The target is an HD domain-containing protein from Bacillota.

Target sequence: MDKVTKTKEYLTDLFNQSEYLKEQPLQREYRYDHTLRVSYWGKEIATKEGLDVEALIVGCLLHDISYIEEMPTKEAWLNHGRRSAEIAKPFLETLGFDNTTMMDILYGIAIHVDNKSDFIWNKSILADSISDADNIDRFDVYRIYETLEYDKFSHMNNSEKIEYCQTRISRVNSNAGVEFATVSATQLFHERLATMKEFFEKMLEQCQRTV

Starting minibinder sequence: DEKIEDLMWFLDQGFASGADPEDVLEKFRRNTGLSAEEVRQVVEEFLESDDAFYFFFSSAFDDVLDAFLRR

Co-folded model of the target and the binder:
Amino acid sequence: MDKVTKTKEYLTDLFNQSEYLKEQPLQREYRYDHTLRVSYWGKEIATKEGLDVEALIVGCLLHDISYIEEMPTKEAWLNHGRRSAEIAKPFLETLGFDNTTMMDILYGIAIHVDNKSDFIWNKSILADSISDADNIDRFDVYRIYETLEYDKFSHMNNSEKIEYCQTRISRVNSNAGVEFATVSATQLFHERLATMKEFFEKMLEQCQRTV
Amino acid sequence: DEKIEDLMWFLDQGFASGADPEDVLEKFRRNTGLSAEEVRQVVEEFLESDDAFYFFFSSAFDDVLDAFLRR
Repeated sequence: MDKVTKTKEYLTDLFNQSEYLKEQPLQREYRYDHTLRVSYWGKEIATKEGLDVEALIVGCLLHDISYIEEMPTKEAWLNHGRRSAEIAKPFLETLGFDNTTMMDILYGIAIHVDNKSDFIWNKSILADSISDADNIDRFDVYRIYETLEYDKFSHMNNSEKIEYCQTRISRVNSNAGVEFATVSATQLFHERLATMKEFFEKMLEQCQRTV
Repeated sequence: DEKIEDLMWFLDQGFASGADPEDVLEKFRRNTGLSAEEVRQVVEEFLESDDAFYFFFSSAFDDVLDAFLRR
């Protein structure tokens, strides 16, 4: 069984066995699905950049596994990258990566939240690409759905919808200069940003001509 | 700052669980002991900050904040 399949089984088992997540089914589904979406972007970045594809997918799959535990304080929440790396380490040791690759994965997981680790290692393109994959997902098409649902767009009147779309477009525009660790990740991000902008521009036009 | 980190913590949990944004802001207020006006100031600072880049990009907090302050 390849490393990616083993990691997905490990992830699924942890999420299904978590006592905390058994009481939080919406969070379980949200976090599990998010992790799978991020791993797709890890694959795309690694393929386009000539990185270790298995390593980046594995790092992305494991980057948020600490959400199987309650985070009862802000400090626990800020630490979730480091905690995820701590939980993942015994499992990663079983996958047969060389030590440098394994440490790159663990470091990328540890730093993805706040750029801090509790062990000494060096930044690498692989490690930084875990965070980049996570950030690309935040601007993908599924995020449009999540944003509309959370903001209760369907409950807004037409004037409110116009203002909402104008604000979303302004937020998209403020990100035009964002650069990631690789050219491929930067391009993938801006392609997603362009799609999000087009969606809200078309929604805005439709709302404005509803007279 | 620490209040923005607190806000991001509550927003992360609320979005993942489908919580109403107004309820998220009320939990933030109770946890921090801030007045409604102070909550407004923190939310406005958050929306102006680089941290808002990485979190949902929701404009709902402007509207929810107005509703929250009117309560």

All structures and outcomes here come from computer prediction, and none was measured in a lab.

## Variant 1: positions 16 and 21

Swapping the binder's alanine 16 to valine in helix 1 and proline 21 to tryptophan in helix 2 lowered computed binding. Neither the starting design nor this variant had a reliable placement on the target, so contacts could not explain the drop. The starting design remained the running best.

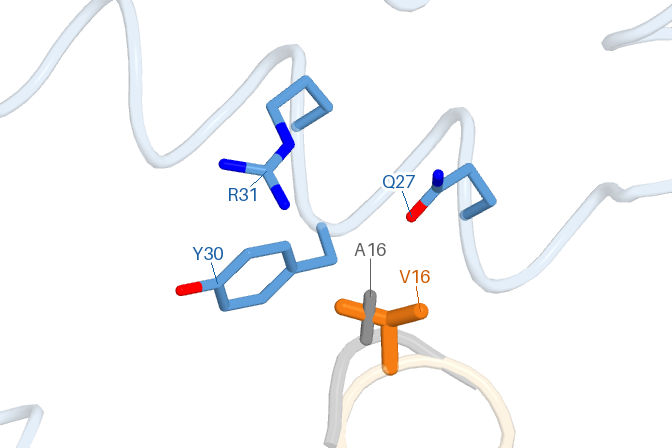
Alanine 16 to valine near the target's Gln27, Tyr30 and Arg31, with the old side chain gray, the new one orange and target residues blue. In every panel, a dashed line is a polar contact in that particular model; some don't hold up in repeat predictions, and the text doesn't count them.

## Variant 2: position 56

Computed binding went down when phenylalanine 56, in the binder's helix 4, was changed to lysine. A flexible, positive side chain replaced an aromatic ring, but the binder's position stayed too uncertain to say why that mattered. The swap was dropped.

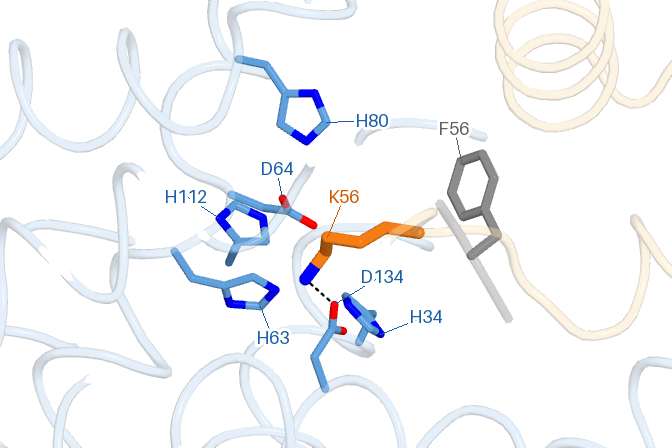
Phenylalanine 56 to lysine, with the old binder overlaid on the new pose, near target residues including His63, Asp64 and Asp134.

## Variant 3: positions 9 and 17

Tryptophan 9 to asparagine and serine 17 to valine, both in the binder's helix 1, together reduced computed binding. With no trustworthy pose before or after, the loss could not be traced to either swap, and neither was kept.

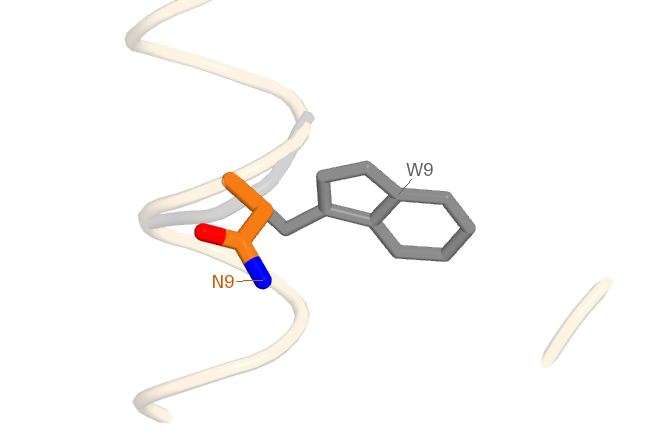
Tryptophan 9 to asparagine, with the old binder overlaid on the new pose and no target residue close enough to draw.

## Variant 4: position 6

Changing aspartate 6 to valine in the binder's helix 1 sent computed binding down. The swap removed a negative charge, though the docking was too uncertain to identify a lost partner. Aspartate stayed.

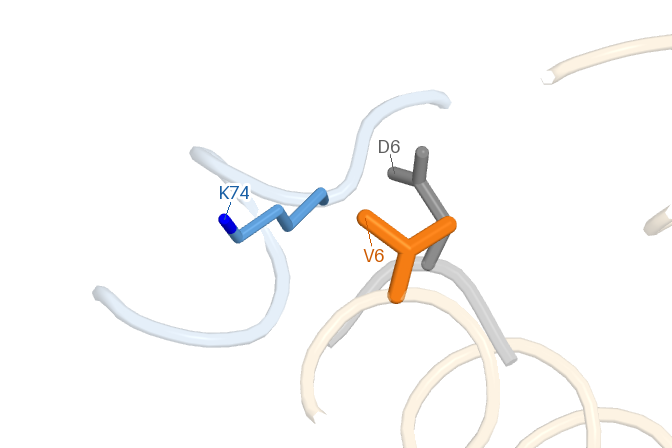
Aspartate 6 to valine beside the target's Lys74.

## Variant 5: position 60

With alanine 60 changed to glutamate in the binder's helix 4, computed binding fell. The side chain became larger and charged, but there were still no dependable contacts to interpret. The running best was unchanged.

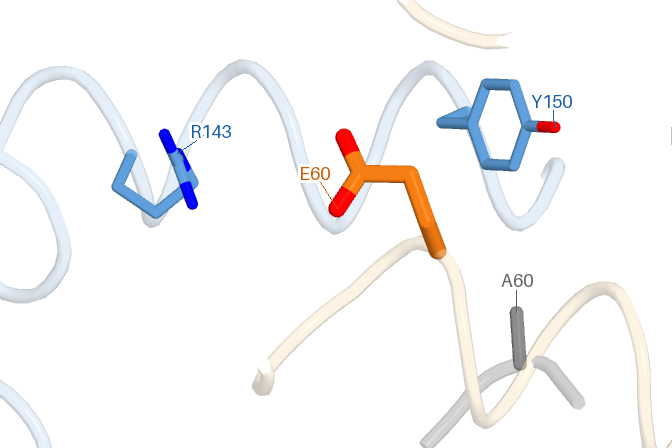
Alanine 60 to glutamate near the target's Arg143 and Tyr150, with the old binder overlaid on the new pose.

## Variant 6: positions 47 and 57

This variant paired leucine 47 to glycine in the binder's helix 3 with phenylalanine 57 to lysine in helix 4, and computed binding declined. Both swaps removed hydrophobic bulk, and glycine tends to loosen helices, but the unresolved pose left the cause open. Both were discarded.

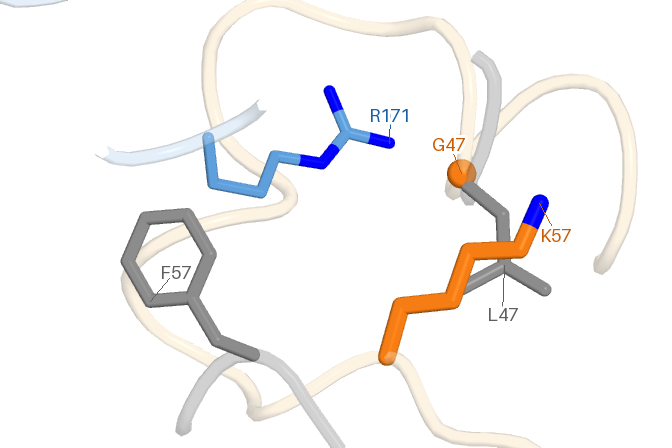
Leucine 47 to glycine and phenylalanine 57 to lysine, with the target's Arg171 drawn and the old binder overlaid on the new pose.

## Variant 7: position 53

Phenylalanine 53 to histidine, in the binder's helix 4, took computed binding down. Histidine offers a smaller, more polar ring, but the model again gave no credible interface on which to judge it. Phenylalanine was retained.

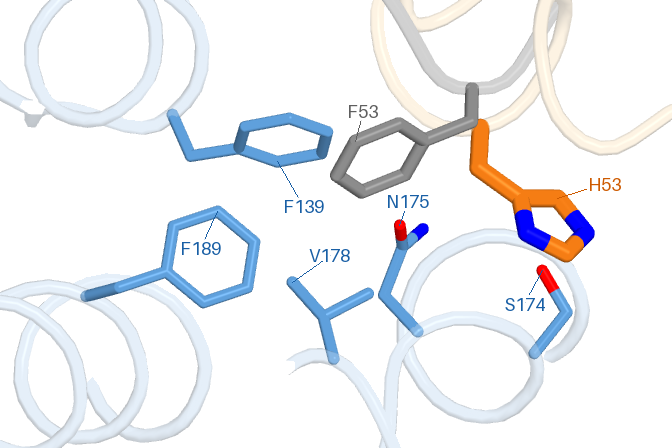
Phenylalanine 53 to histidine near target residues including Phe139, Val178 and Phe189.

## Variant 8: position 43

Computed binding dropped after valine 43, in the binder's helix 3, was swapped to isoleucine. This added just one carbon, and the uncertain placement offered no explanation. The starting design was still the running best.

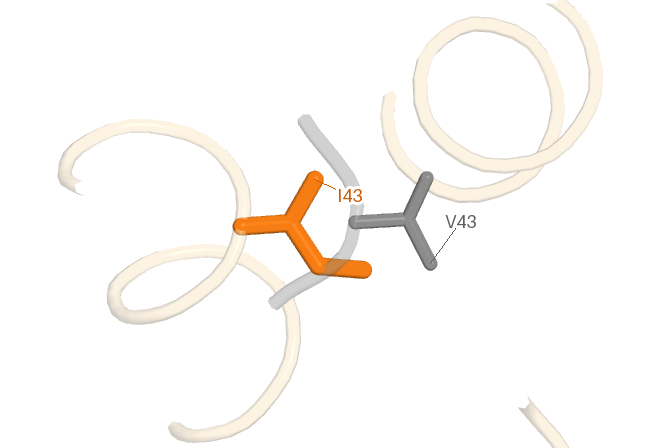
Valine 43 to isoleucine, with no target residue close enough to draw.

## Variant 9: position 63

Swapping aspartate 63 to serine in the binder's helix 4 raised computed binding. The binder now had a well-defined pose, with its Ser63 resting against the target's Asp151 and Tyr164. An aspartate so close to the target's Asp151 would probably have been repelled, whereas a small, neutral serine could fit. This became the running best.

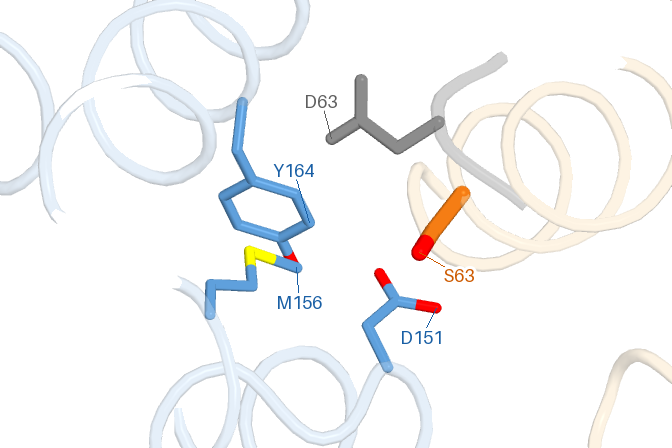
Aspartate 63 to serine near the target's Asp151, Met156 and Tyr164, with the old binder overlaid on the new pose.

## Variant 10: positions 6 and 56

Aspartate 6 to glutamate and phenylalanine 56 to tyrosine, made together in the binder, sent computed binding up. The binder's Asp6 had formed a salt bridge with the target's Lys74, which Glu6 only grazed. At position 56, phenylalanine had merely brushed the target's Tyr30, Arg138 and Arg143. Tyrosine lay against Arg143, hydrogen-bonded to it and made a backbone hydrogen bond with the target's Arg168. The binder's Ala60 also met the target's Asp151.

Tyrosine's hydroxyl may suit this arginine-rich patch, but neither swap was tested alone. Both were carried forward.

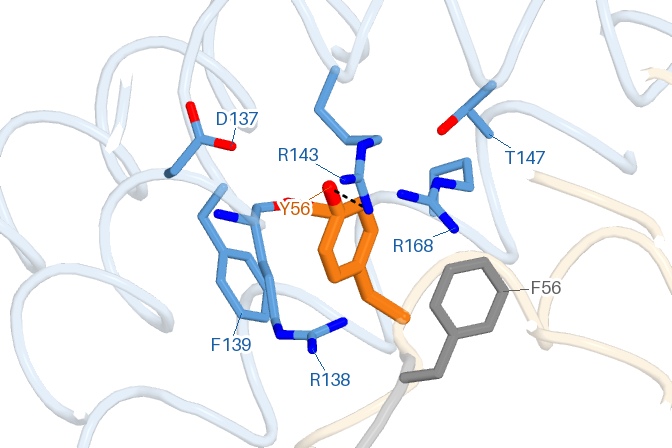
Phenylalanine 56 to tyrosine near target residues including Phe139, Arg143 and Arg168, with the old binder overlaid on the new pose.

## Variant 11: positions 8 and 24

Computed binding fell sharply with methionine 8 to tryptophan in the binder's helix 1 and valine 24 to serine in helix 2. Met8 had leaned on the target's Trp77, and Val24 had lightly touched the target's Tyr150. The variant no longer docked reliably. A bulky ring may have crowded Trp77, or serine may have weakened the binder's fold. Neither swap was kept.

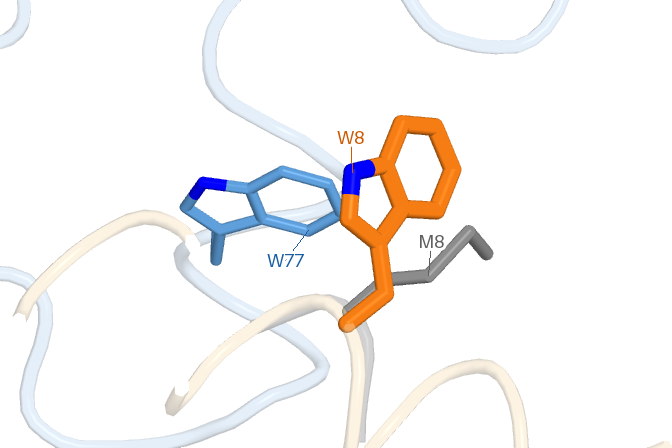
Methionine 8 to tryptophan beside the target's Trp77.

## Variant 12: position 58

Serine 58 to glutamate, in the binder's helix 4, left computed binding about level. Glutamate turned a faint contact with the target's Arg171 into a salt bridge. However, the binder's Phe55 lost its contact with the target's Trp77, and the binder's Ser59 lost its hydrogen bond to the target's Arg168. The gain and losses may have cancelled, and the running best stood.

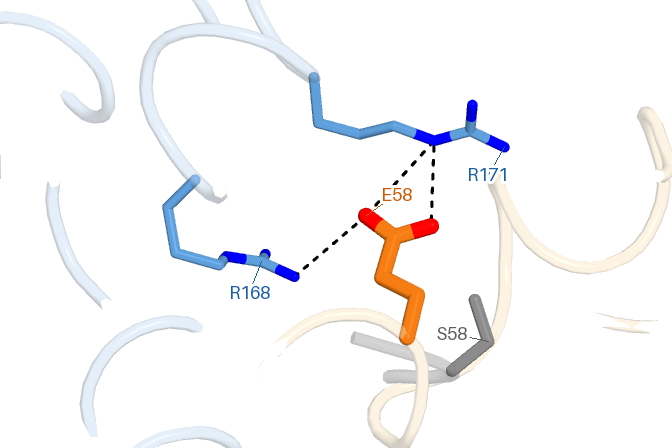
Serine 58 to glutamate near the target's Arg168 and Arg171.

## Variant 13: position 9

Changing the binder's tryptophan 9 to threonine brought computed binding down steeply. Tryptophan had hydrogen-bonded to the backbone of the target's Met71 while lying across Pro72, Thr73, Lys74 and Trp77. With threonine, the binder lost its defined pose. The short side chain presumably could not cover that surface, and tryptophan stayed.

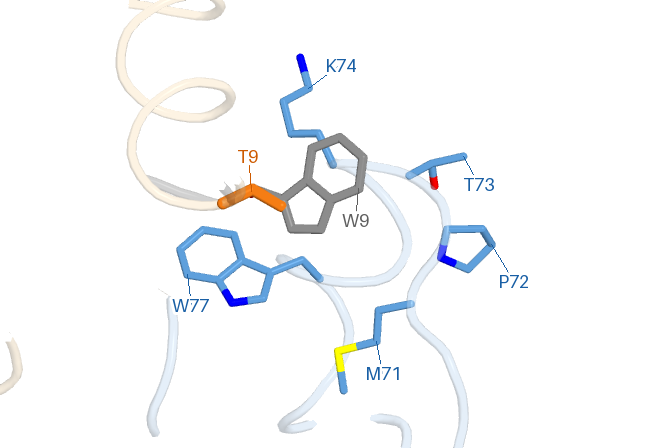
Tryptophan 9 to threonine near the target's Met71, Pro72, Thr73, Lys74 and Trp77, with the variant overlaid on the earlier pose.

## Variant 14: position 59

Computed binding rose when serine 59, in the binder's helix 4, became glutamine. Serine had touched and hydrogen-bonded to the target's Arg168, whereas the longer glutamine reached the target's Phe139. The pose shifted, and the binder's Phe53 left Phe139 for the target's Trp77, Leu78 and Val113.

That hydrophobic seat may have outweighed the losses, which included a salt bridge from the binder's Glu5 to the target's Lys74 and a backbone hydrogen bond between the binder's Asp12 and the target's Arg31. This variant became the running best.

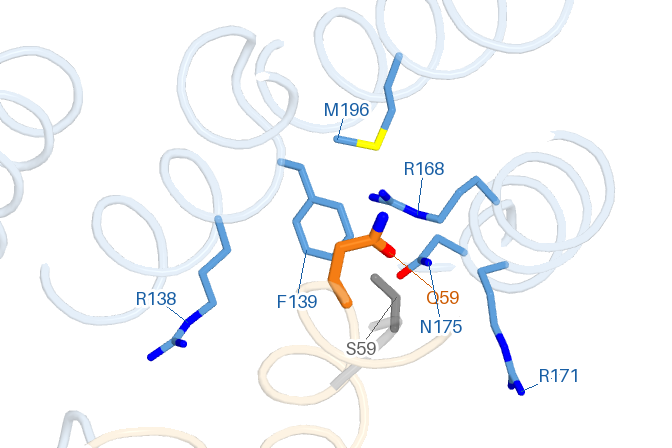
Serine 59 to glutamine near target residues including Arg138, Phe139 and Arg168, with the old binder overlaid on the new pose.

## Variant 15: position 62

Aspartate 62 to leucine, in the binder's helix 4, lowered computed binding. Leucine still rested on the target's Arg171 but could not keep aspartate's salt bridge to Arg168. The binder's Leu47 also lost its contact and backbone hydrogen bond with Arg171, and its Tyr56 left the target's Phe139. These arginines appear to favor a negative partner here, so aspartate remained.

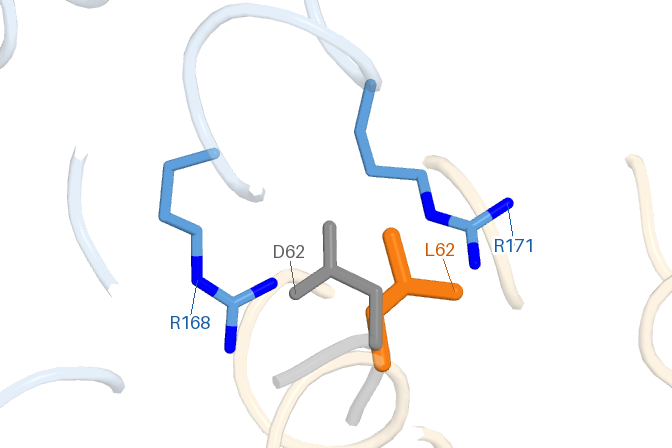
Aspartate 62 to leucine near the target's Arg168 and Arg171.

## Variant 16: positions 9 and 59

The binder's tryptophan 9 to tyrosine and glutamine 59 to aspartate together drove computed binding far down. Tyrosine hydrogen-bonded to the target's backbone at Met71, Pro72 and Thr73, though it no longer lay against Pro72. Aspartate traded glutamine's contact with the target's Phe139 for contact with Thr167 and a salt bridge to Arg168.

The pose moved. The binder's Glu5 regained its salt bridge, and its Phe55 and Phe57 met the target's Trp77 and Phe139, respectively, but its Phe53 left the target's Trp77, Leu78 and Val113. Losing that seat may have mattered more than the new bonds, although the swaps' effects could not be separated. Both were dropped.

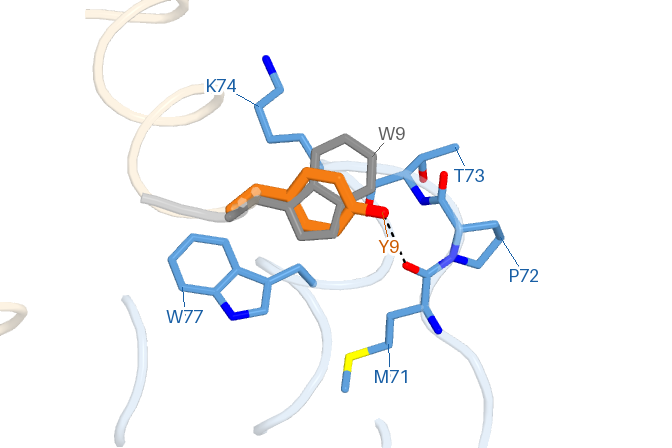
Tryptophan 9 to tyrosine near the target's Met71, Pro72, Thr73, Lys74 and Trp77.

## Variant 17: position 16

With the binder's alanine 16 swapped to leucine, computed binding went down. Both side chains touched the target's Gln27 and Tyr30. However, the binder's Asp12 lost its salt bridge to the target's Arg31 and its hydrogen bond to Tyr67, while the binder's Phe15 parted from the target's Glu146. The extra bulk probably nudged helix 1 out of place, and alanine was kept.

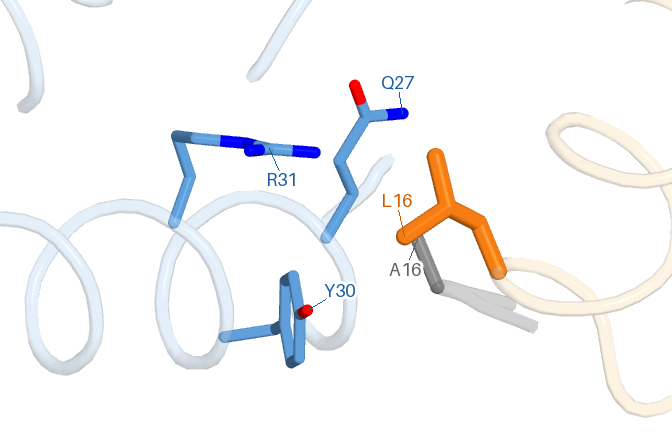
Alanine 16 to leucine near the target's Gln27, Tyr30 and Arg31.

## Variant 18: position 55

Phenylalanine 55 to leucine, in the binder's helix 4, pushed computed binding up. Phenylalanine had pressed against the target's Ser174 and Asn175, whereas leucine only skimmed Arg171 and Asn175. The gains came elsewhere: the binder's Gln59 hydrogen-bonded to the target's Arg168 and the backbone of Arg138, and the binder's Phe15 reached the target's Thr147. The smaller side chain may have let the binder settle more closely. The swap was kept.

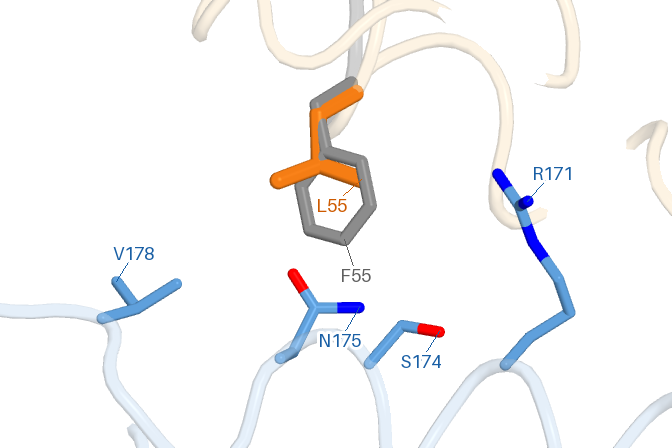
Phenylalanine 55 to leucine near the target's Arg171, Ser174, Asn175 and Val178.

## What the predictions favor

Variant 18 was the best design overall, with a confidently modelled interface and computed binding far above the start. It carried Glu6, Leu55, Tyr56, Gln59 and Ser63.

Final sequence: DEKIEELMWFLDQGFASGADPEDVLEKFRRNTGLSAEEVRQVVEEFLESDDAFYLYFSQAFDSVLDAFLRR

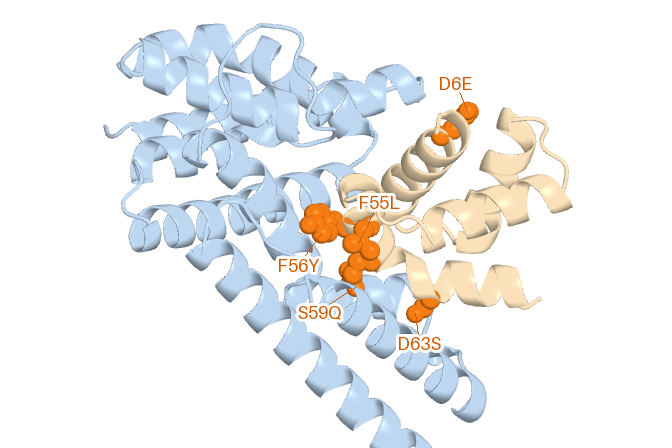
The final complex, with the target pale blue, the binder pale orange and side chains that differ from the start as orange spheres.

The predictions favor a binder that grips this target mainly through helices 1 and 4. In helix 1, they favor tryptophan at position 9 against the target's Met71 to Lys74 stretch, aspartate at 12 facing Arg31 and Tyr67, and a small residue at 16. The binder's Phe15 supplied a broad aromatic contact from the target's Tyr30 to Tyr150, though it was never varied. The target's Trp77 was a hub for large hydrophobic side chains, meeting the binder's Met8, Trp9, Phe53 and Phe57.

In helix 4, the predictions favor leucine over phenylalanine at 55, an aromatic residue at 56 and glutamine at 59, the last two lying against the target's Phe139. They also favor a negative charge at 62 for the target's Arg168 and Arg171, and a small, neutral residue at 63 near the target's Tyr164.

They argue against shrinking the binder's Trp9, enlarging its Ala16, making its position 62 hydrophobic or placing an acid beside the target's Asp151. A new salt bridge was not enough to raise computed binding when other contacts slipped, so each swap is best judged across the whole interface.